The target is the beta subunit of a bacterial ring-hydroxylating dioxygenase.

Target sequence: MIETQGLTRAEAEDFLYREARLLDDRRLDDWLGLFTDDAHYWIPTGVGIDPNEETQLVYDDRAQLEDRVWQAQQPRRHAQSPPSATAHLISNVMVEPATDGELSVCSSFVVYEVRKTQSVNDEQRSFAGRYEHRLRRVDGHLRIVLKKIWLINRDLPIYNLTFLV

Starting minibinder: SRYLSWLMWNIMDFLESYASYDELNDIGIAFQAVLNDPDDRELKERYKDLVEEFVDENPDEFDEDDLEELREVIEEYEEAIQ

Predicted starting complex, target first:
């Protein structure tokens, strides 16, 4: 049940589409600003229930996520390796009831990524799966407490995720 | 530290410019493992070993100047994890 001060599906969609645009436009400082000080960015390799009981592909606290963003913005030592281009597509947005001042939004996603290489044709790959966004309102603005990313490519090679999903 | 991870991100930039994602899969897993637990010496050594093995087995994949620079970054990484 969504409460009056909770989150409508329209608000959730607007937030998720704005987040996707920030990432695709490489506005990474603005994207990082969506996260709370106690946030986590999590890509599990298992069932994603308890990060202390399974291996993670990525499990960043706020400080680690800040470092990841900082690294993505640094000049490359290899000058001919431009950053990947991405398109984040979000769908199937579902809002869960509010609990303890935090809101849960589930969605499906596809990220298309194109990377230029020196020795092969440009590579295109896709990542697909589900997001869980746990959100908190801070001074009237939605902020991310947890971004959990469930990839469906469990049977495929694990790719280097040097871009933000 | 930011310096150590910066070296690692630079190593990946060189590798990804010359190799496919499938070729780099084991290195990518090791890369993320170090980022997840940056104080674990065994993880840092494993990442280094996989990178060195790939480079040693595939020297002709790289432009000669880039290979020289990549080896320099790998040496900086090895020194930093001491």
């Amino acid at each position: 049940m969504i409460e009056t001060q909770g989150l409508t599906r329209a608000e959730a969609e607007d937030f998720l589409y704005r987040e996707a645009r920030l990432l695709d436009d490489r506005r990474l400082d603005d994207w990082l600003g969506l996260f709370t000080d106690d946030a986590h960015y999590w890509i599990p390799t298992g069932v994603g229930i308890d990060p202390n009981e399974e291996t993670q592909l990525v499990y960043d606290d706020r400080a680690q996520l800040e470092d990841r963003v900082w690294q993505a913005q640094q000049p490359r030592r290899h000058a001919q390796s431009p950053p990947s281009a991405t398109a984040h597509l979000i769908s199937n947005v579902m809002v869960e009831p509010a609990t303890d001042g935090e809101l849960s939004v589930c969605s499906s996603f596809v990220v298309y990524e194109v990377r230029k290489t020196q020795s092969v044709n440009d590579e295109q790959r896709s990542f697909a799966g589900r997001y869980e966004h746990r959100l908190r309102r801070v001074d009237g603005h939605l902020r991310i407490v947890l971004k959990k990313i469930w990839l469906i490519n469990r049977d495929l090679p694990i790719y280097n995720l040097t871009f933000l999903v | 530290s930011r310096y150590l991870s910066w070296l690692m991100w630079n190593i990946m930039d060189f590798l990804e410019s010359y190799a496919s994602y499938d070729e780099l899969n084991d290195i990518g897993i090791a890369f993320q493992a170090v980022l997840n637990d940056p104080d674990d010496r065994e993880l840092k050594e494993r990442y280094k070993d996989l990178v060195e093995e790939f480079v040693d087995e595939n020297p002709d994949e790289f432009d000669e100047d880039d290979l020289e620079e990549l080896r320099e970054v790998i040496e900086e990484y090895e020194e930093a994890i001491q």

All structures and binding outcomes here are computed predictions, not measurements.

The first design combines D13L and E72T, and it ranks lower than the starting sequence, our initial reference. Leucine still rests against target Arg76 but cannot form aspartate's salt bridge, which may explain the drop. Binder Thr72 only grazes the target.

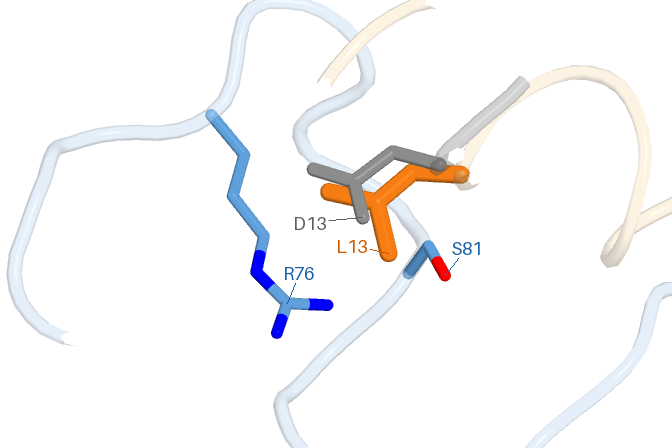
D13L beside target Arg76 and Ser81, with the old side chain gray, the new one orange and target residues blue. Dashes in these pictures mark polar contacts in a single prediction; a bond that most other predictions lack is treated as absent in the text.

Q32N with R41E leaves the ranking about the same. The binder's shorter Asn32 stays against target Leu57 but loses a hydrogen bond to the Leu161 backbone. Binder position 41 makes no lasting contact with either charge.

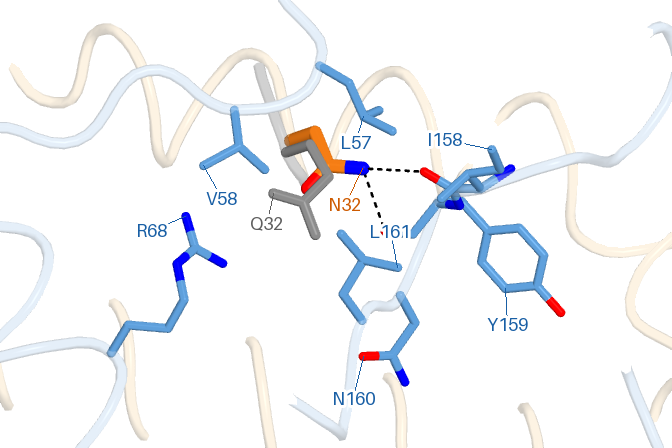
Q32N among target Leu57, Val58, Tyr159 and Leu161.

Pairing Q32N with E61K also roughly ties the reference. Here the asparagine merely brushes the target, and binder position 61, in a loop, skims target Ser119 before and after.

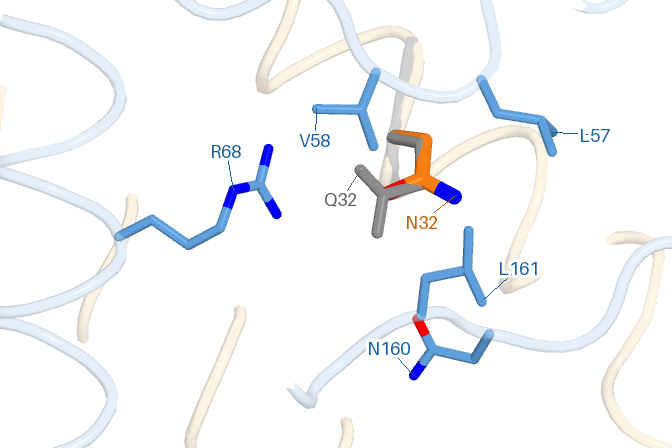
Q32N near target Leu57, Val58 and Leu161.

S17G plus Q32N is predicted to bind about as well as the reference. Glycine gives up the binder loop's hydrogen bonds to target His78, Ser81 and Ser119, while the asparagine finds one to the target's Tyr159 backbone. Those loop bonds may be dispensable, or their loss may be offset.

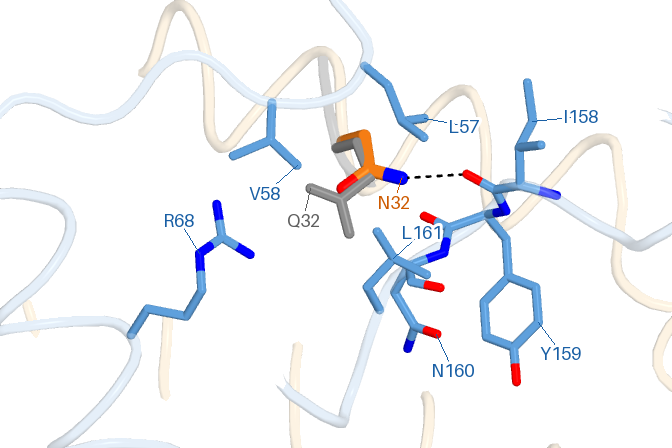
Q32N with target Leu57, Tyr159 and Leu161.

Y21W, D22T and E69K together make little difference to the ranking. Tryptophan trades tyrosine's hydrogen bonds to target Glu113 and Arg115 for packing against Tyr159, while keeping contact with Arg125. The other two positions hardly engage the target.

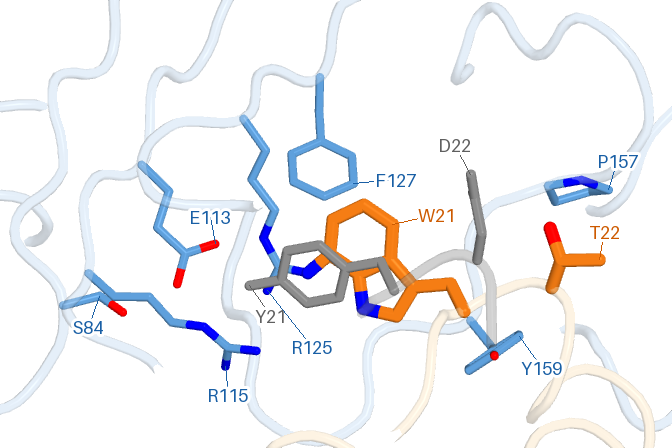
Y21W and D22T near target Arg115, Arg125 and Tyr159.

With F14Y and E16D, both in the first helix, the design ranks higher and becomes the reference. Tyrosine lies against target Arg77 and His78 just as phenylalanine did. The shorter aspartate forms a salt bridge with target Arg115, a plausible source of the gain, though neither mutation is tested alone.

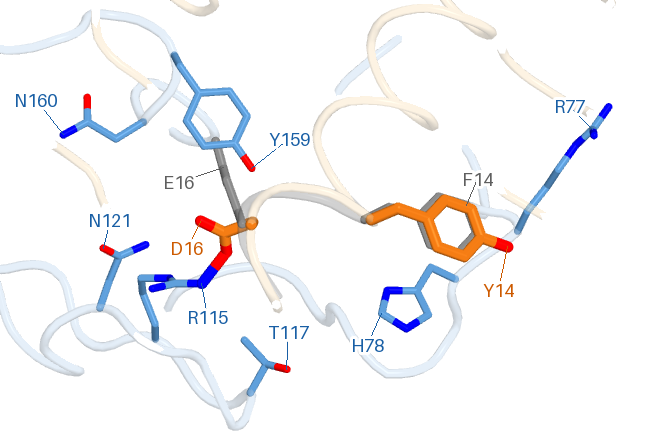
E16D and F14Y with target Arg77, His78 and Arg115.

Adding W9Y and N36Q gives a design that is superior by the score, so both carry forward. Binder Tyr9 preserves tryptophan's contacts with target Gln71, Arg76 and Thr162. In the second helix, the longer Gln36 exchanges a hydrogen bond to the target's Leu57 backbone for bonds with Tyr59 and Gln64, so extra reach may help.

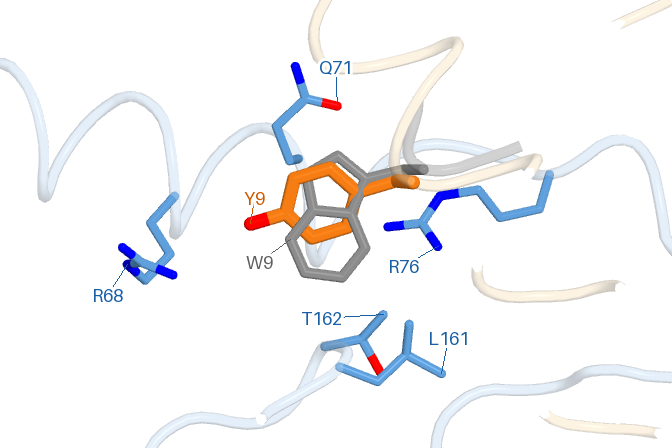
W9Y beside target Gln71, Arg76 and Thr162.

Next come G28N, I29Y and Q32E, which are predicted to bind better and define a new reference. Two nearly idle positions on the second helix join the interface: the asparagine hydrogen-bonds to the target's Ile158 backbone, and the tyrosine lies against target Thr45 and Leu57. Glutamate turns a hydrogen bond with target Arg68 into a salt bridge. Any of the three could contribute.

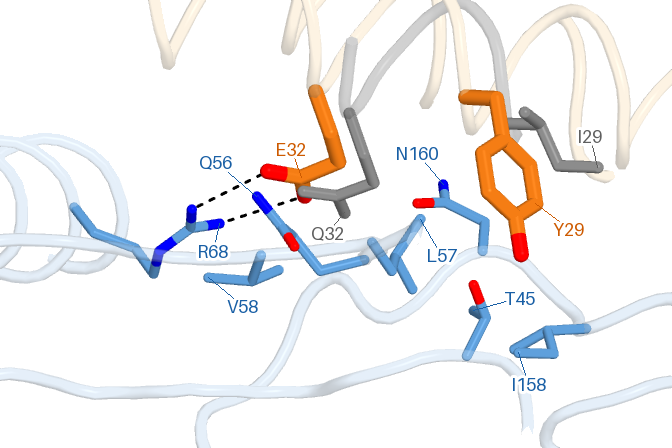
Q32E and I29Y with target Thr45, Leu57 and Arg68.

The combination of D13Q, Y14S and Q36Y ranks far lower. Neutral glutamine loses the salt bridge to target Arg76, little serine no longer reaches His78, and tyrosine drops the hydrogen bond to the Tyr59 backbone. The whole binder also shifts, making the blame hard to divide.

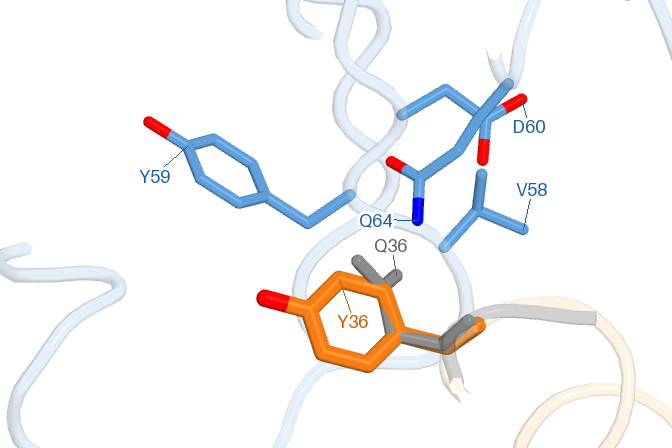
Q36Y beside target Tyr59 and Gln64.

R2I with Q36T is far inferior by the score. Isoleucine still touches target Trp70 but has no charge to pair with Asp67, and the short threonine loses contact with target Tyr59. Either loss could matter.

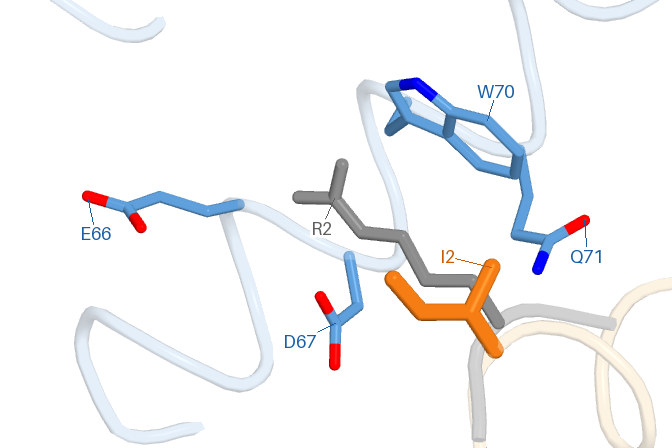
R2I near target Asp67, Trp70 and Gln71.

A design carrying Y9Q and D66E is predicted to bind much worse. The contacts offer little explanation: glutamine still meets target Gln71 and Arg76, even adding a hydrogen bond to Asn160, and glutamate keeps the bond to target His78. Elsewhere, binder Arg2 does lose its backbone bond to target Gln71.

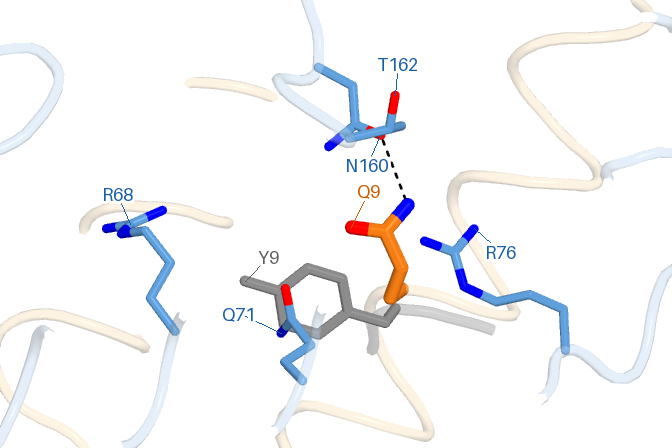
Y9Q with target Gln71, Arg76 and Asn160.

D16N and E76W together rank lower. Each removes an acid that paired with a target arginine, Arg115 and Arg77 respectively. The replacements still touch those arginines, suggesting that contact alone does not substitute for charge, although binder Tyr29 also loses its packing.

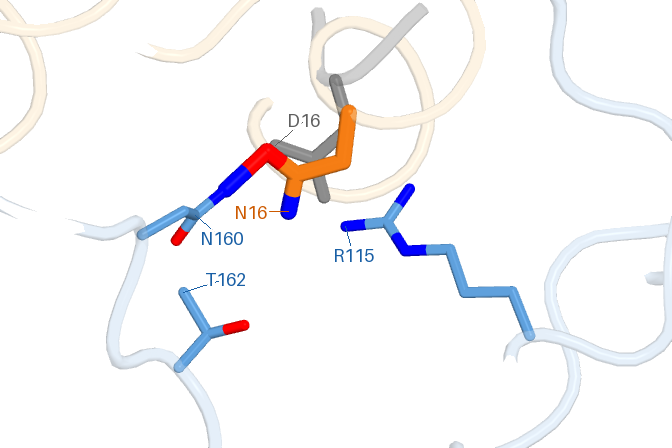
D16N beside target Arg115 and Asn160.

Combining Y14F, N28G and E32N makes the design inferior by the score. Phenylalanine keeps a ring against target His78, but glycine loses the bond to the Ile158 backbone and asparagine loses the Arg68 salt bridge. Binder Asn32 may have been tolerated earlier because the glutamine it replaced had no salt bridge to give up.

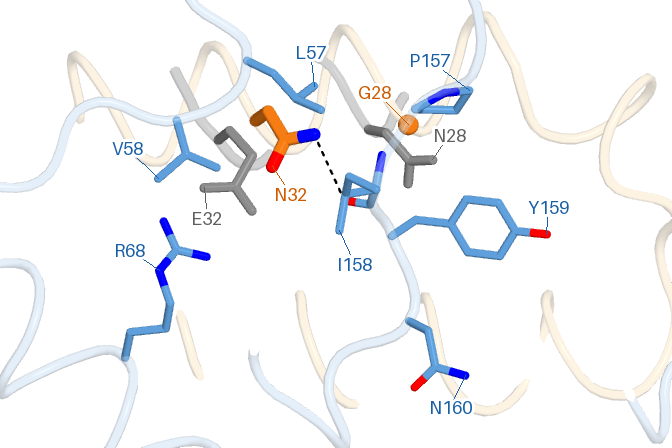
E32N and N28G near target Leu57, Arg68 and Ile158.

With E32D and E76Q, predicted binding is much worse. Aspartate retains the charge but not the salt bridge to target Arg68, presumably because it is too short, and nearby binder Tyr29 and Gln36 lose contacts too. Glutamine reduces a salt bridge with target Arg77 to a hydrogen bond, although binder Glu72 picks up that pairing.

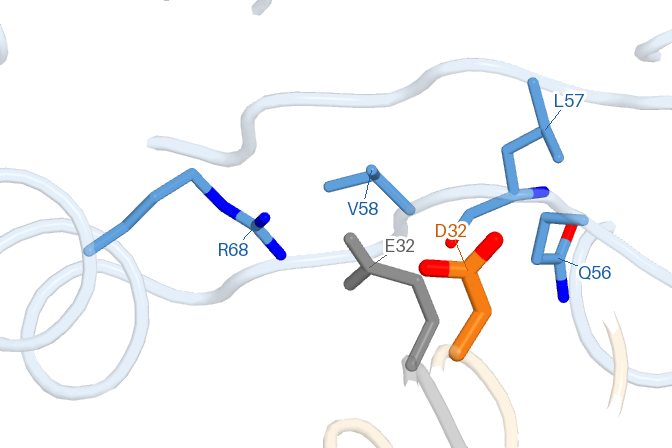
E32D with target Leu57, Val58 and Arg68.

W6P plus A80E ranks far lower, and the binder can no longer be placed reliably on the target. Binder Trp6 had nestled against target Gln74 and Arg77 and bonded to the Pro75 backbone, whereas binder Ala80 had no stable contact. Proline, which removes the ring and tends to break helices, is the likelier culprit.

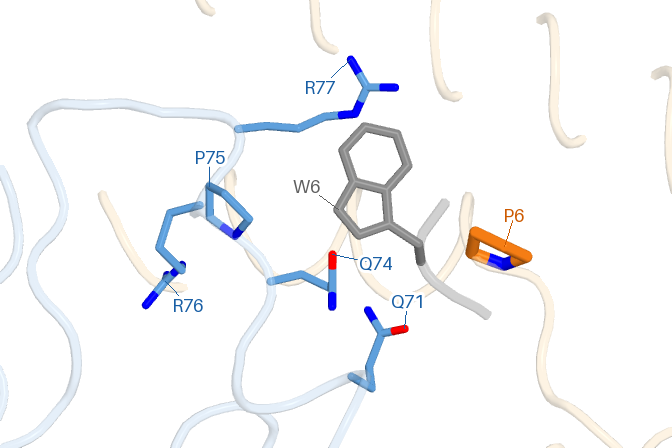
W6P near target Gln74, Pro75 and Arg77.

The L7S and D13S design is greatly inferior by the score. Binder Ser13 finds a hydrogen bond to the target's His78 backbone but gives up the Arg76 salt bridge, which passes to binder Asp16 as the binder shifts. Binder Leu7 scarcely met the target, so any cost there may lie within the binder's own fold.

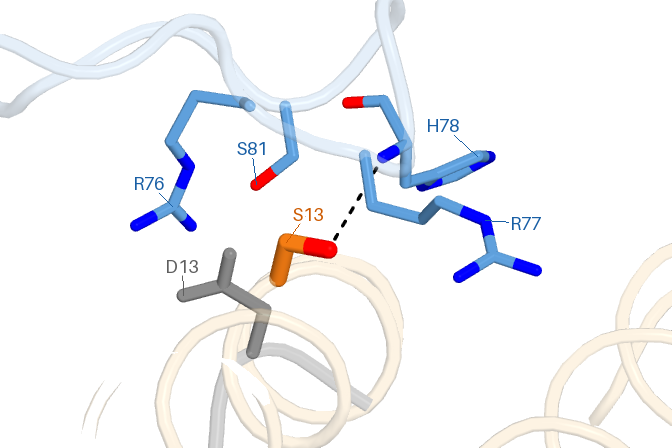
D13S beside target Arg76, His78 and Ser81.

L35I with V73E is predicted to bind worse. Glutamate adds a salt bridge to target Arg77, and isoleucine, like leucine, only grazes target Gln64 and Arg68. These contacts do not account for the decline.

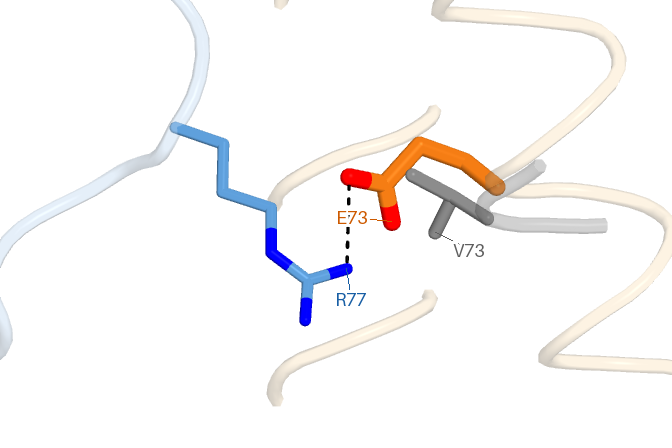
V73E next to target Arg77.

The best design overall is therefore the standing reference, carrying W9Y, F14Y, E16D, G28N, I29Y, Q32E and N36Q. It ranks far higher than the start, and its interface is modelled with confidence.

Final sequence: SRYLSWLMYNIMDYLDSYASYDELNDINYAFEAVLQDPDDRELKERYKDLVEEFVDENPDEFDEDDLEELREVIEEYEEAIQ

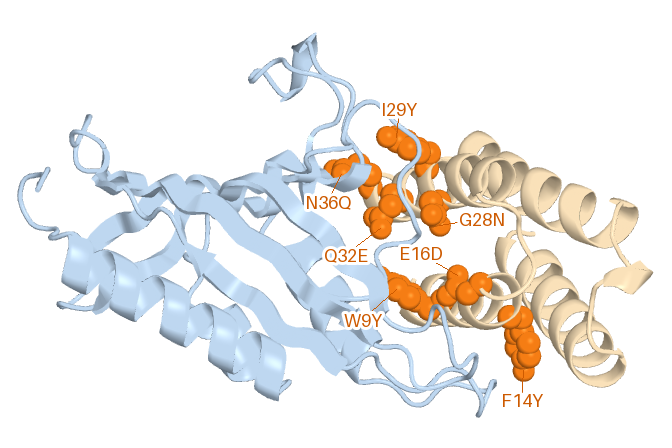
The final complex, with the target pale blue, the binder pale orange and side chains that differ from the start as orange spheres.

Against this target, the predictions favor well-placed acids facing its arginines: binder Asp13 with target Arg76, Asp16 with Arg115, Glu32 with Arg68 and Glu76 with Arg77. Length appears to matter, with the short acid preferred at binder position 16 and the long one at 32. Binder Arg2 supplies the reverse pairing, with target Asp67.

Around these charges, the favored binder has aromatic rings: its Trp6, Tyr9 and Tyr14 line the target stretch from Gln71 to His78, and its Tyr29 covers target Thr45 and Leu57. The binder's amides Asn28 and Gln36 hydrogen-bond to the target backbone, and its Asp66 holds target His78.

Because the mutations come in groups, each preference is an inference. Taken together, the predictions argue against neutralizing the paired charges, replacing the rings with smaller polar side chains, or putting proline in the first helix. They also show that an extra salt bridge does not guarantee a higher rank.